# Fitting a helical minibinder to an Asgard C2HC/C3H-type domain-containing protein

A surface that mixes hydrocarbon with charge poses a chemical problem: a binder must cover the nonpolar groups without stranding the polar ones away from water. The site on this C2HC/C3H-type domain-containing protein from the Asgard group is such a surface, with leucine, valine and proline lying among basic and acidic residues. All structures and binding verdicts here come from computation, not measurement.

Target sequence: MPKRSRCPHCGRLFNRDVLDEHIRKCRSRTHVTPSDSKKPKRKLLIVDGNNVAYHLRPRGKPRVANLVLAYQSLIRAGFKPTIVVSSALVHQIDKPESLRELLSRGLAIEAPRGTNDDFAIIQAAKKKNADIVSNDRFLDWIERFPWIDSRLRRYRMTPTGLILV

Starting binder, 86 residues: MREEIMELLYEMMDIMAEIWLIAIIGGKEFAEEFDRFSDEFRETLERLMRRAEEGEMDAETVSRLLSELIRKFKEFAERIERRKKQ

Structure prediction before any mutation:
Amino acid sequence: MPKRSRCPHCGRLFNRDVLDEHIRKCRSRTHVTPSDSKKPKRKLLIVDGNNVAYHLRPRGKPRVANLVLAYQSLIRAGFKPTIVVSSALVHQIDKPESLRELLSRGLAIEAPRGTNDDFAIIQAAKKKNADIVSNDRFLDWIERFPWIDSRLRRYRMTPTGLILV
Amino acid sequence: MREEIMELLYEMMDIMAEIWLIAIIGGKEFAEEFDRFSDEFRETLERLMRRAEEGEMDAETVSRLLSELIRKFKEFAERIERRKKQ
Repeated sequence: MPKRSRCPHCGRLFNRDVLDEHIRKCRSRTHVTPSDSKKPKRKLLIVDGNNVAYHLRPRGKPRVANLVLAYQSLIRAGFKPTIVVSSALVHQIDKPESLRELLSRGLAIEAPRGTNDDFAIIQAAKKKNADIVSNDRFLDWIERFPWIDSRLRRYRMTPTGLILV
Repeated sequence: MREEIMELLYEMMDIMAEIWLIAIIGGKEFAEEFDRFSDEFRETLERLMRRAEEGEMDAETVSRLLSELIRKFKEFAERIERRKKQ
């Protein structure tokens, strides 16, 4: 018998002297309905606007096209996105007038001045009970807000738009 | 050569985003027309990129076909702009 074996229910590695006890406890948990391990994907999304706008290629100015294409892609996929951008982005972005149009129509909102951008995104997602769209892993925040791990949605940007991973 | 193709792709993204902004401002009926146009465009682009990935086309051919798609987008944007003013 190997010294360490994986639990057949959760896949975690344990020493054999504790494995049987873990299996009994883990087996009890698998009789619980699937809702404790599989949560429905939320239709409300908070999009990390700076992350999307600064997406690679080109590595110059952030691009409003990334924001517009992300928004439309998510709407077409049946979601209800809100884009959160830093208050500084309008001064950095390639087409500020287009970003102002997104802001004036409520498709994007600015994070409060003086607030950490990641924190503003986390607060907005908590308030609206929404998932977060970003390729940032939010590692500095997971201990304080462990729910981020199950509600973070990564993406790929393609020439035709954004695809959730 | 890949750099040139990427620049054309970013130009297409910029034009598509401009058309979507116009459609959003112009209301429901413009948005629906743009959705149909963008579906045809997406299908064409996906076929083109698949052929390029399979090595069926050289970089110059990809660039020419992307430039043709960009021209069609610009013509569509002009048609929408003219109808918005009516």

Each mutant is built from the running best and compared with it, and its swaps carry forward only if it takes that place.

## 1. Positions 9, 10 and 42

The binder's swaps are leucine 9 to valine, tyrosine 10 to arginine and arginine 42 to lysine. Originally, Leu9 touches target Pro159, Tyr10 meets target Leu56, Arg57, Pro58 and Arg63, and Arg42 rests on target Thr160 near Arg76. This mutant is predicted to engage the target less tightly than the starting design does.

Val9 and Lys42 keep their predecessors' contacts, whereas Arg10 loses Leu56 and Pro58 and brings positive charge beside Arg57. Repulsion there is a plausible cause, though not an isolated one.

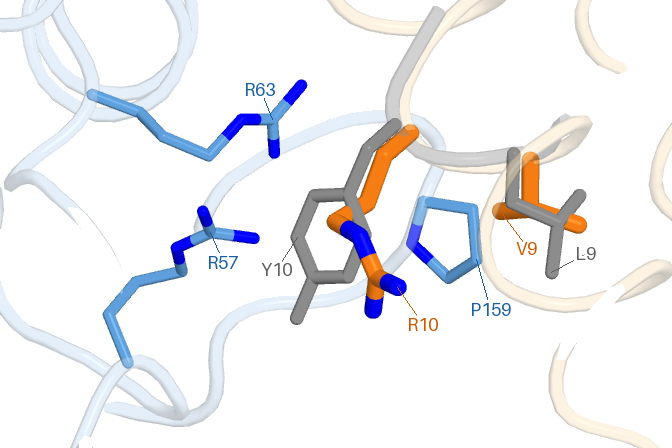
Tyrosine 10 to arginine and leucine 9 to valine near target Arg57, Arg63 and Pro159, with old side chains overlaid in gray, new ones orange and target residues blue. These views use one predicted model apiece and draw its polar contacts as dashes; some don't hold up in repeat predictions, and the text doesn't count them.

## 2. Position 12

Methionine 12 to glutamine replaces a binder residue with no lasting hold on the target. The computed verdict is favorable, and this mutant becomes the running best.

Gln12 hydrogen-bonds to the backbone of target Pro159, while binder Trp20 and Leu45 gain contacts with Leu107 and Pro159, respectively. The amide probably helps by supplying a hydrogen-bond donor that methionine lacks.

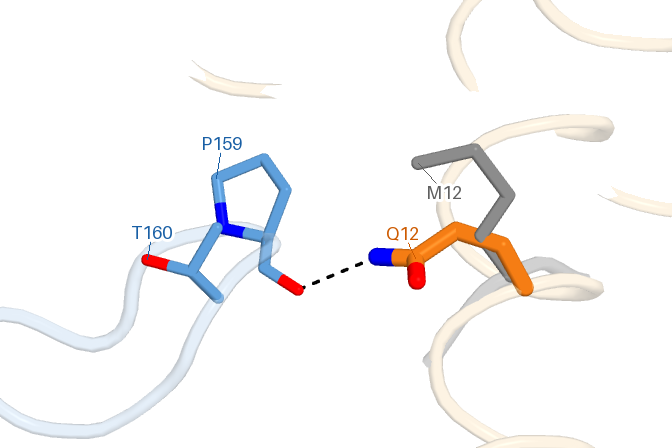
Methionine 12 to glutamine, with target Pro159 and Thr160.

## 3. Positions 16, 24 and 41

Here methionine 16 to tyrosine, isoleucine 24 to leucine and phenylalanine 41 to histidine are examined. Met16 touches target Leu69, Ile24 grazes target Arg105 and Leu107, and Phe41 makes no regular contact. Predicted binding is enhanced, and all three swaps carry forward.

Tyr16 keeps Leu69 and adds packing and a hydrogen bond with target Gln72, while Leu24 settles against Arg105. His41 stays off the interface, so fuller packing by the other two seems the likelier explanation.

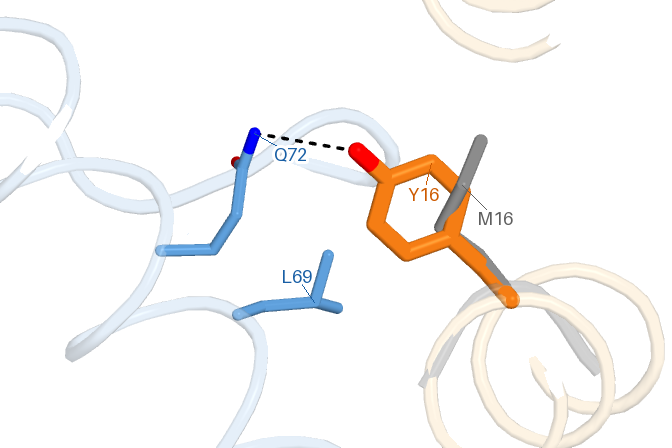
Methionine 16 to tyrosine, with target Leu69 and Gln72.

## 4. Position 10

Tyrosine 10 to phenylalanine alters a residue that lies against target Leu56 and Arg57 and hydrogen-bonds through its backbone to Arg63. The mutant is expected to bind about as tightly as the running best, and is set aside.

Phe10 touches Leu56 and Arg63 and keeps the backbone bond, suggesting that the hydroxyl is dispensable.

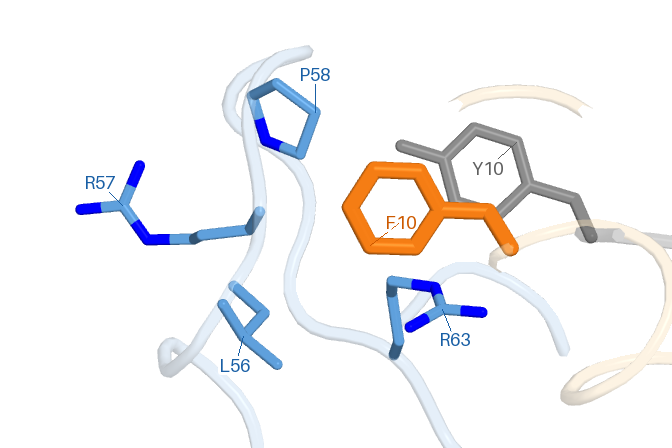
Tyrosine 10 to phenylalanine, with target Leu56, Arg57, Pro58 and Arg63.

## 5. Positions 10, 51 and 66

Tyrosine 10 to phenylalanine now joins arginine 51 to leucine and leucine 66 to tyrosine. Of the old residues, only Tyr10 consistently meets the target, at Leu56, Arg57 and Arg63. The modelled verdict is unfavorable.

Phe10 keeps those partners and the other two gain none, yet binder Gln12 and Tyr16 lose their hydrogen bonds. Since Phe10 alone is neutral, the other swaps may act indirectly, perhaps by shifting the helices.

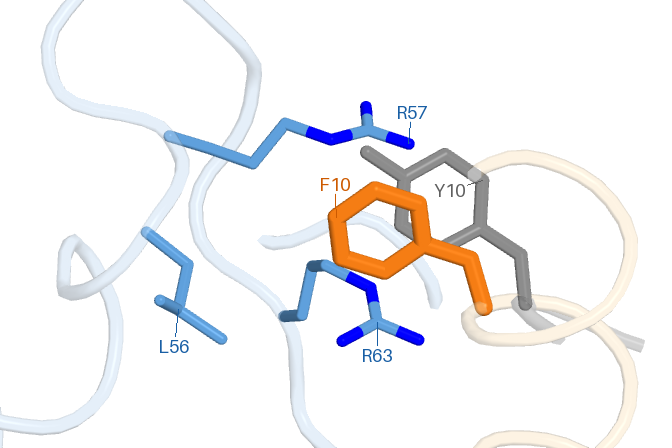
Tyrosine 10 to phenylalanine, with target Leu56, Arg57 and Arg63.

## 6. Positions 14, 25 and 42

This mutant combines aspartate 14 to alanine, isoleucine 25 to histidine and arginine 42 to tyrosine. Asp14 forms a salt bridge with target Arg63, Ile25 touches target Glu101, and Arg42 lies on target Thr160 near Arg76. Predicted binding is greatly diminished.

His25 still meets Glu101, but Ala14 and Tyr42 only brush the target. Arg63 loses both the salt bridge and its bond to the backbone of binder Tyr10, which probably contributes alongside the poorer fit at position 42.

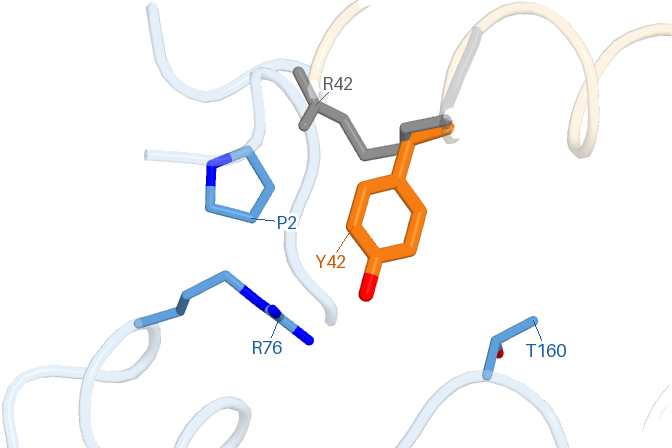
Arginine 42 to tyrosine, with target Arg76 and Thr160.

## 7. Positions 20, 25 and 42

The swaps are tryptophan 20 to valine, isoleucine 25 to lysine and arginine 42 to phenylalanine. Trp20 spans target Val68, Tyr71, Leu102 and Leu107, while Ile25 and Arg42 touch target Glu101 and Thr160, respectively. This binder is predicted to engage less tightly than the running best.

Val20 reaches only Val68 and Gln72, Lys25 turns to Arg105, and Phe42 retains Thr160. Losing the broad indole likely uncovers nonpolar surface, although the other swaps may share the cost.

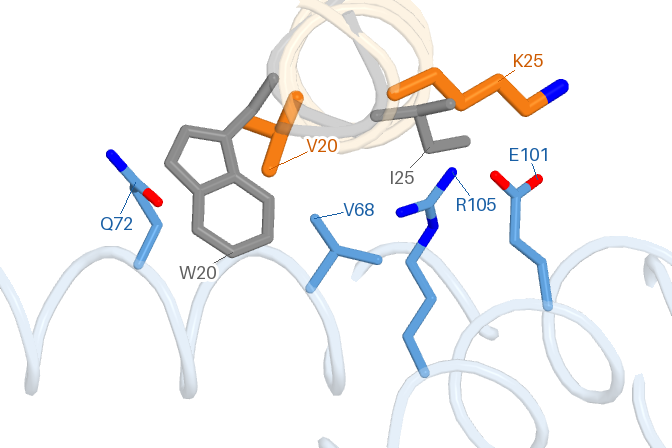
Tryptophan 20 to valine and isoleucine 25 to lysine, with target Val68, Gln72, Glu101 and Arg105.

## 8. Positions 7, 10 and 13

Glutamate 7 to tyrosine accompanies tyrosine 10 to tryptophan and methionine 13 to tyrosine. Glu7 pairs with target Arg57, Tyr10 meets target Leu56, Arg57 and Arg63, and Met13 sits among target Leu56, Leu69 and Pro159. The computed verdict is strongly unfavorable.

Tyr7 loses touch with the target. Trp10 and Tyr13 both lie against Met157, Thr158 and Pro159, and Tyr13 hydrogen-bonds to Asn66. These gains apparently cannot repay the lost interactions with the arginines.

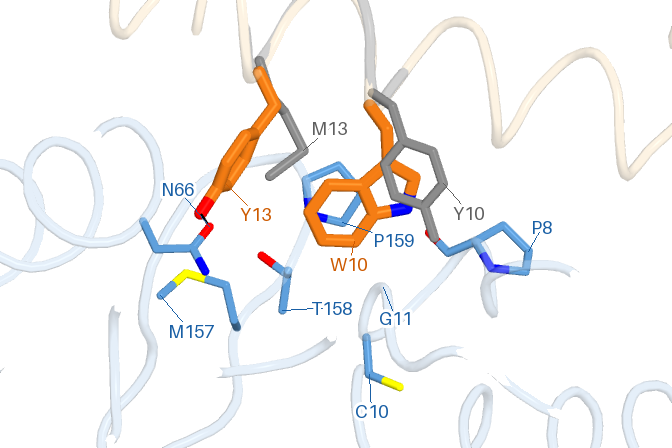
Methionine 13 to tyrosine and tyrosine 10 to tryptophan, with target residues including Asn66, Met157, Thr158 and Pro159.

## 9. Positions 10, 12 and 16

Here tyrosine 10 to phenylalanine, glutamine 12 to glutamate and tyrosine 16 to methionine are examined. The old residues hydrogen-bond to target Arg63, Pro159 and Gln72, respectively. Modelled binding is diminished.

Phe10 keeps its backbone bond, but Glu12 merely grazes Pro159 and Met16 touches only Leu69. Charged glutamate cannot donate a hydrogen bond, so two earlier gains are probably undone together.

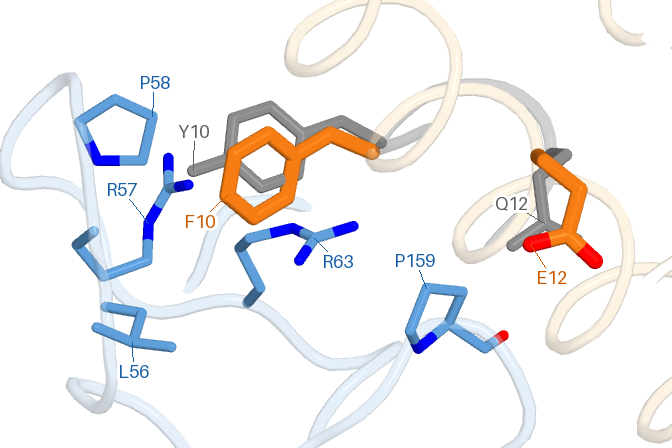
Tyrosine 10 to phenylalanine and glutamine 12 to glutamate, with target Leu56, Arg57, Pro58, Arg63 and Pro159.

## 10. Positions 16, 39 and 45

This mutant carries tyrosine 16 to tryptophan, aspartate 39 to glutamate and leucine 45 to proline. Tyr16 meets target Leu69 and Gln72, Asp39 pairs with target Arg76, and Leu45 touches target Pro159 and Thr160. The mutant is expected to bind about as tightly as the running best, which stands.

Trp16 preserves the Leu69 contact and Gln72 bond, Glu39 loses the salt bridge, and Pro45 keeps only Thr160. The contacts do not explain why these losses, or a proline in a helix, are tolerated.

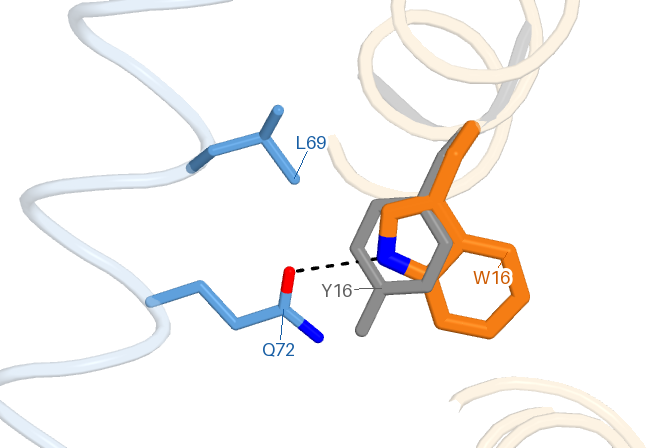
Tyrosine 16 to tryptophan, with target Leu69 and Gln72.

## 11. Position 17

Alanine 17 to leucine enlarges a side chain resting on target Ala65 and Val68. The predicted verdict is neutral, leaving the running best unchanged.

Leu17 additionally reaches target Val64, but binder Tyr16 loses its hydrogen bond and Leu21 leaves target Val68 and Ser98. Gains and losses may cancel.

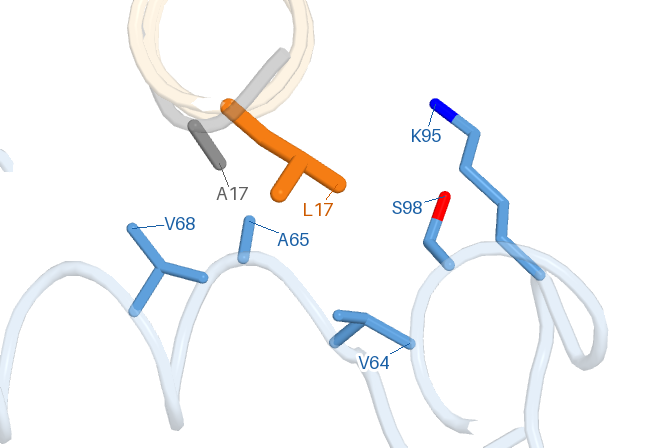
Alanine 17 to leucine, with target Val64, Ala65, Val68, Lys95 and Ser98.

## 12. Positions 10, 17 and 25

Here tyrosine 10 to phenylalanine, alanine 17 to leucine and isoleucine 25 to lysine come together. Tyr10 meets target Leu56, Arg57 and Arg63, Ala17 touches target Ala65 and Val68, and Ile25 lies on target Glu101. Computed binding is enhanced, and all three swaps carry forward.

Phe10 adds packing against Arg63, Leu17 extends to Val64 and Lys95, and Lys25 rests on Glu101 without a modelled salt bridge. The first two swaps are neutral singly, so the gain may reflect their combination, lysine's complementary charge, or both.

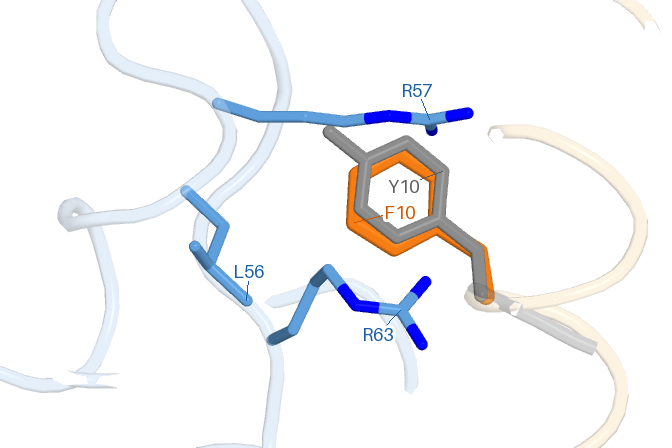
Tyrosine 10 to phenylalanine, beside target Leu56, Arg57 and Arg63.

## 13. Position 13

Methionine 13 to glycine removes a side chain lodged among target Leu56, Asn66, Leu69 and Pro159. This binder is predicted to engage less tightly than the running best.

Gly13 only skims target Arg63, Ala65 and Leu69. It probably leaves a cavity and may also loosen the helix.

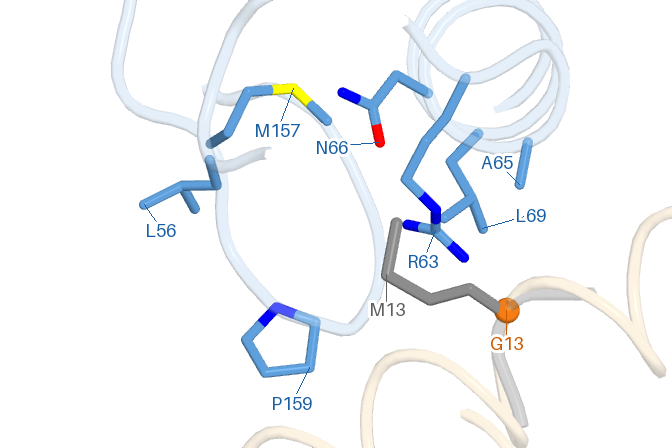
Methionine 13 to glycine, with target residues including Leu56, Asn66, Leu69 and Pro159.

## 14. Position 42

Arginine 42 to phenylalanine replaces a residue now lying against the similarly charged target Arg76. The modelled verdict is strongly unfavorable.

Phe42 moves to target Leu69, while binder Phe10 loses its bond to Arg63 and Asp14 its contact with Lys95. The local contacts do not explain so large a drop, but these distant changes suggest that the binder is seated differently.

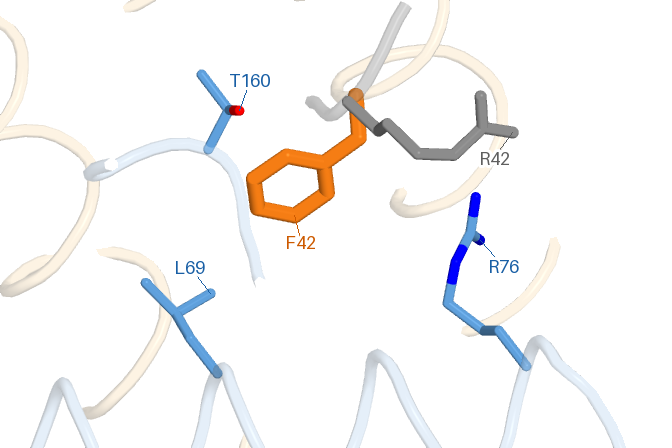
Arginine 42 to phenylalanine, with target Leu69, Arg76 and Thr160.

## 15. Positions 21, 22 and 38

The swaps are leucine 21 to valine, isoleucine 22 to alanine and serine 38 to alanine. Only Leu21 has a regular target partner, Glu101. Predicted binding is greatly diminished.

Val21 scarcely reaches target Ser98, neither alanine engages the target, and binder Asp14 and Leu17 both lose Lys95. Shorter reach and altered packing within the binder may each contribute.

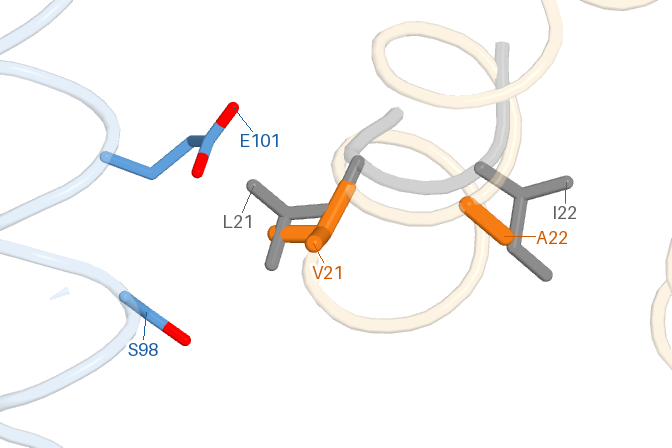
Leucine 21 to valine and isoleucine 22 to alanine, with target Ser98 and Glu101.

## What the target wants

The best design overall is mutant 12, which has a confidently modelled interface and is predicted to bind far better than the start.

Final sequence: MREEIMELLFEQMDIYLEIWLIALKGGKEFAEEFDRFSDEHRETLERLMRRAEEGEMDAETVSRLLSELIRKFKEFAERIERRKKQ

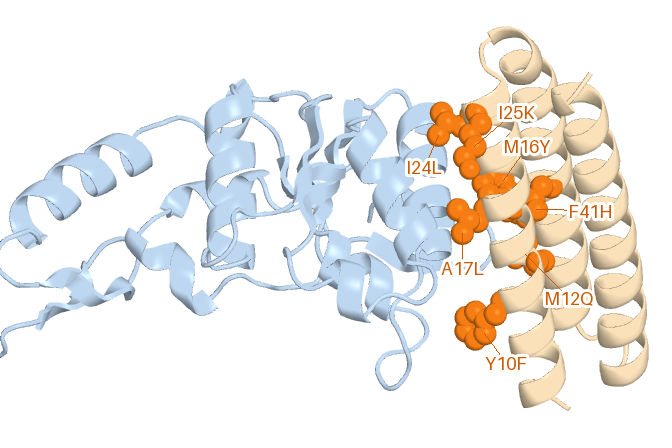
The final complex, with the target pale blue, the binder pale orange and side chains that differ from the start as orange spheres.

The predictions favor a first helix that covers the target's nonpolar surface with substantial side chains: methionine at 13, an aromatic at 16, tryptophan at 20 and leucines at 21 and 24. Position 10 accepts tyrosine or phenylalanine, and the latter helps in combination with Leu17 and Lys25. Around this core, they favor acidic residues at binder positions 7 and 14 facing target Arg57 and Arg63, and glutamine at 12 bonding to the backbone of target Pro159. On the second helix they favor keeping Arg42, despite its positively charged neighbor.

Single swaps argue most clearly against glycine at 13 and phenylalanine at 42. With less certainty, because the swaps come in groups, the predictions also disfavor removing the acids at 7 and 14, placing arginine at 10 or glutamate at 12, enlarging 10 and 13 together, and shrinking 20 or 21.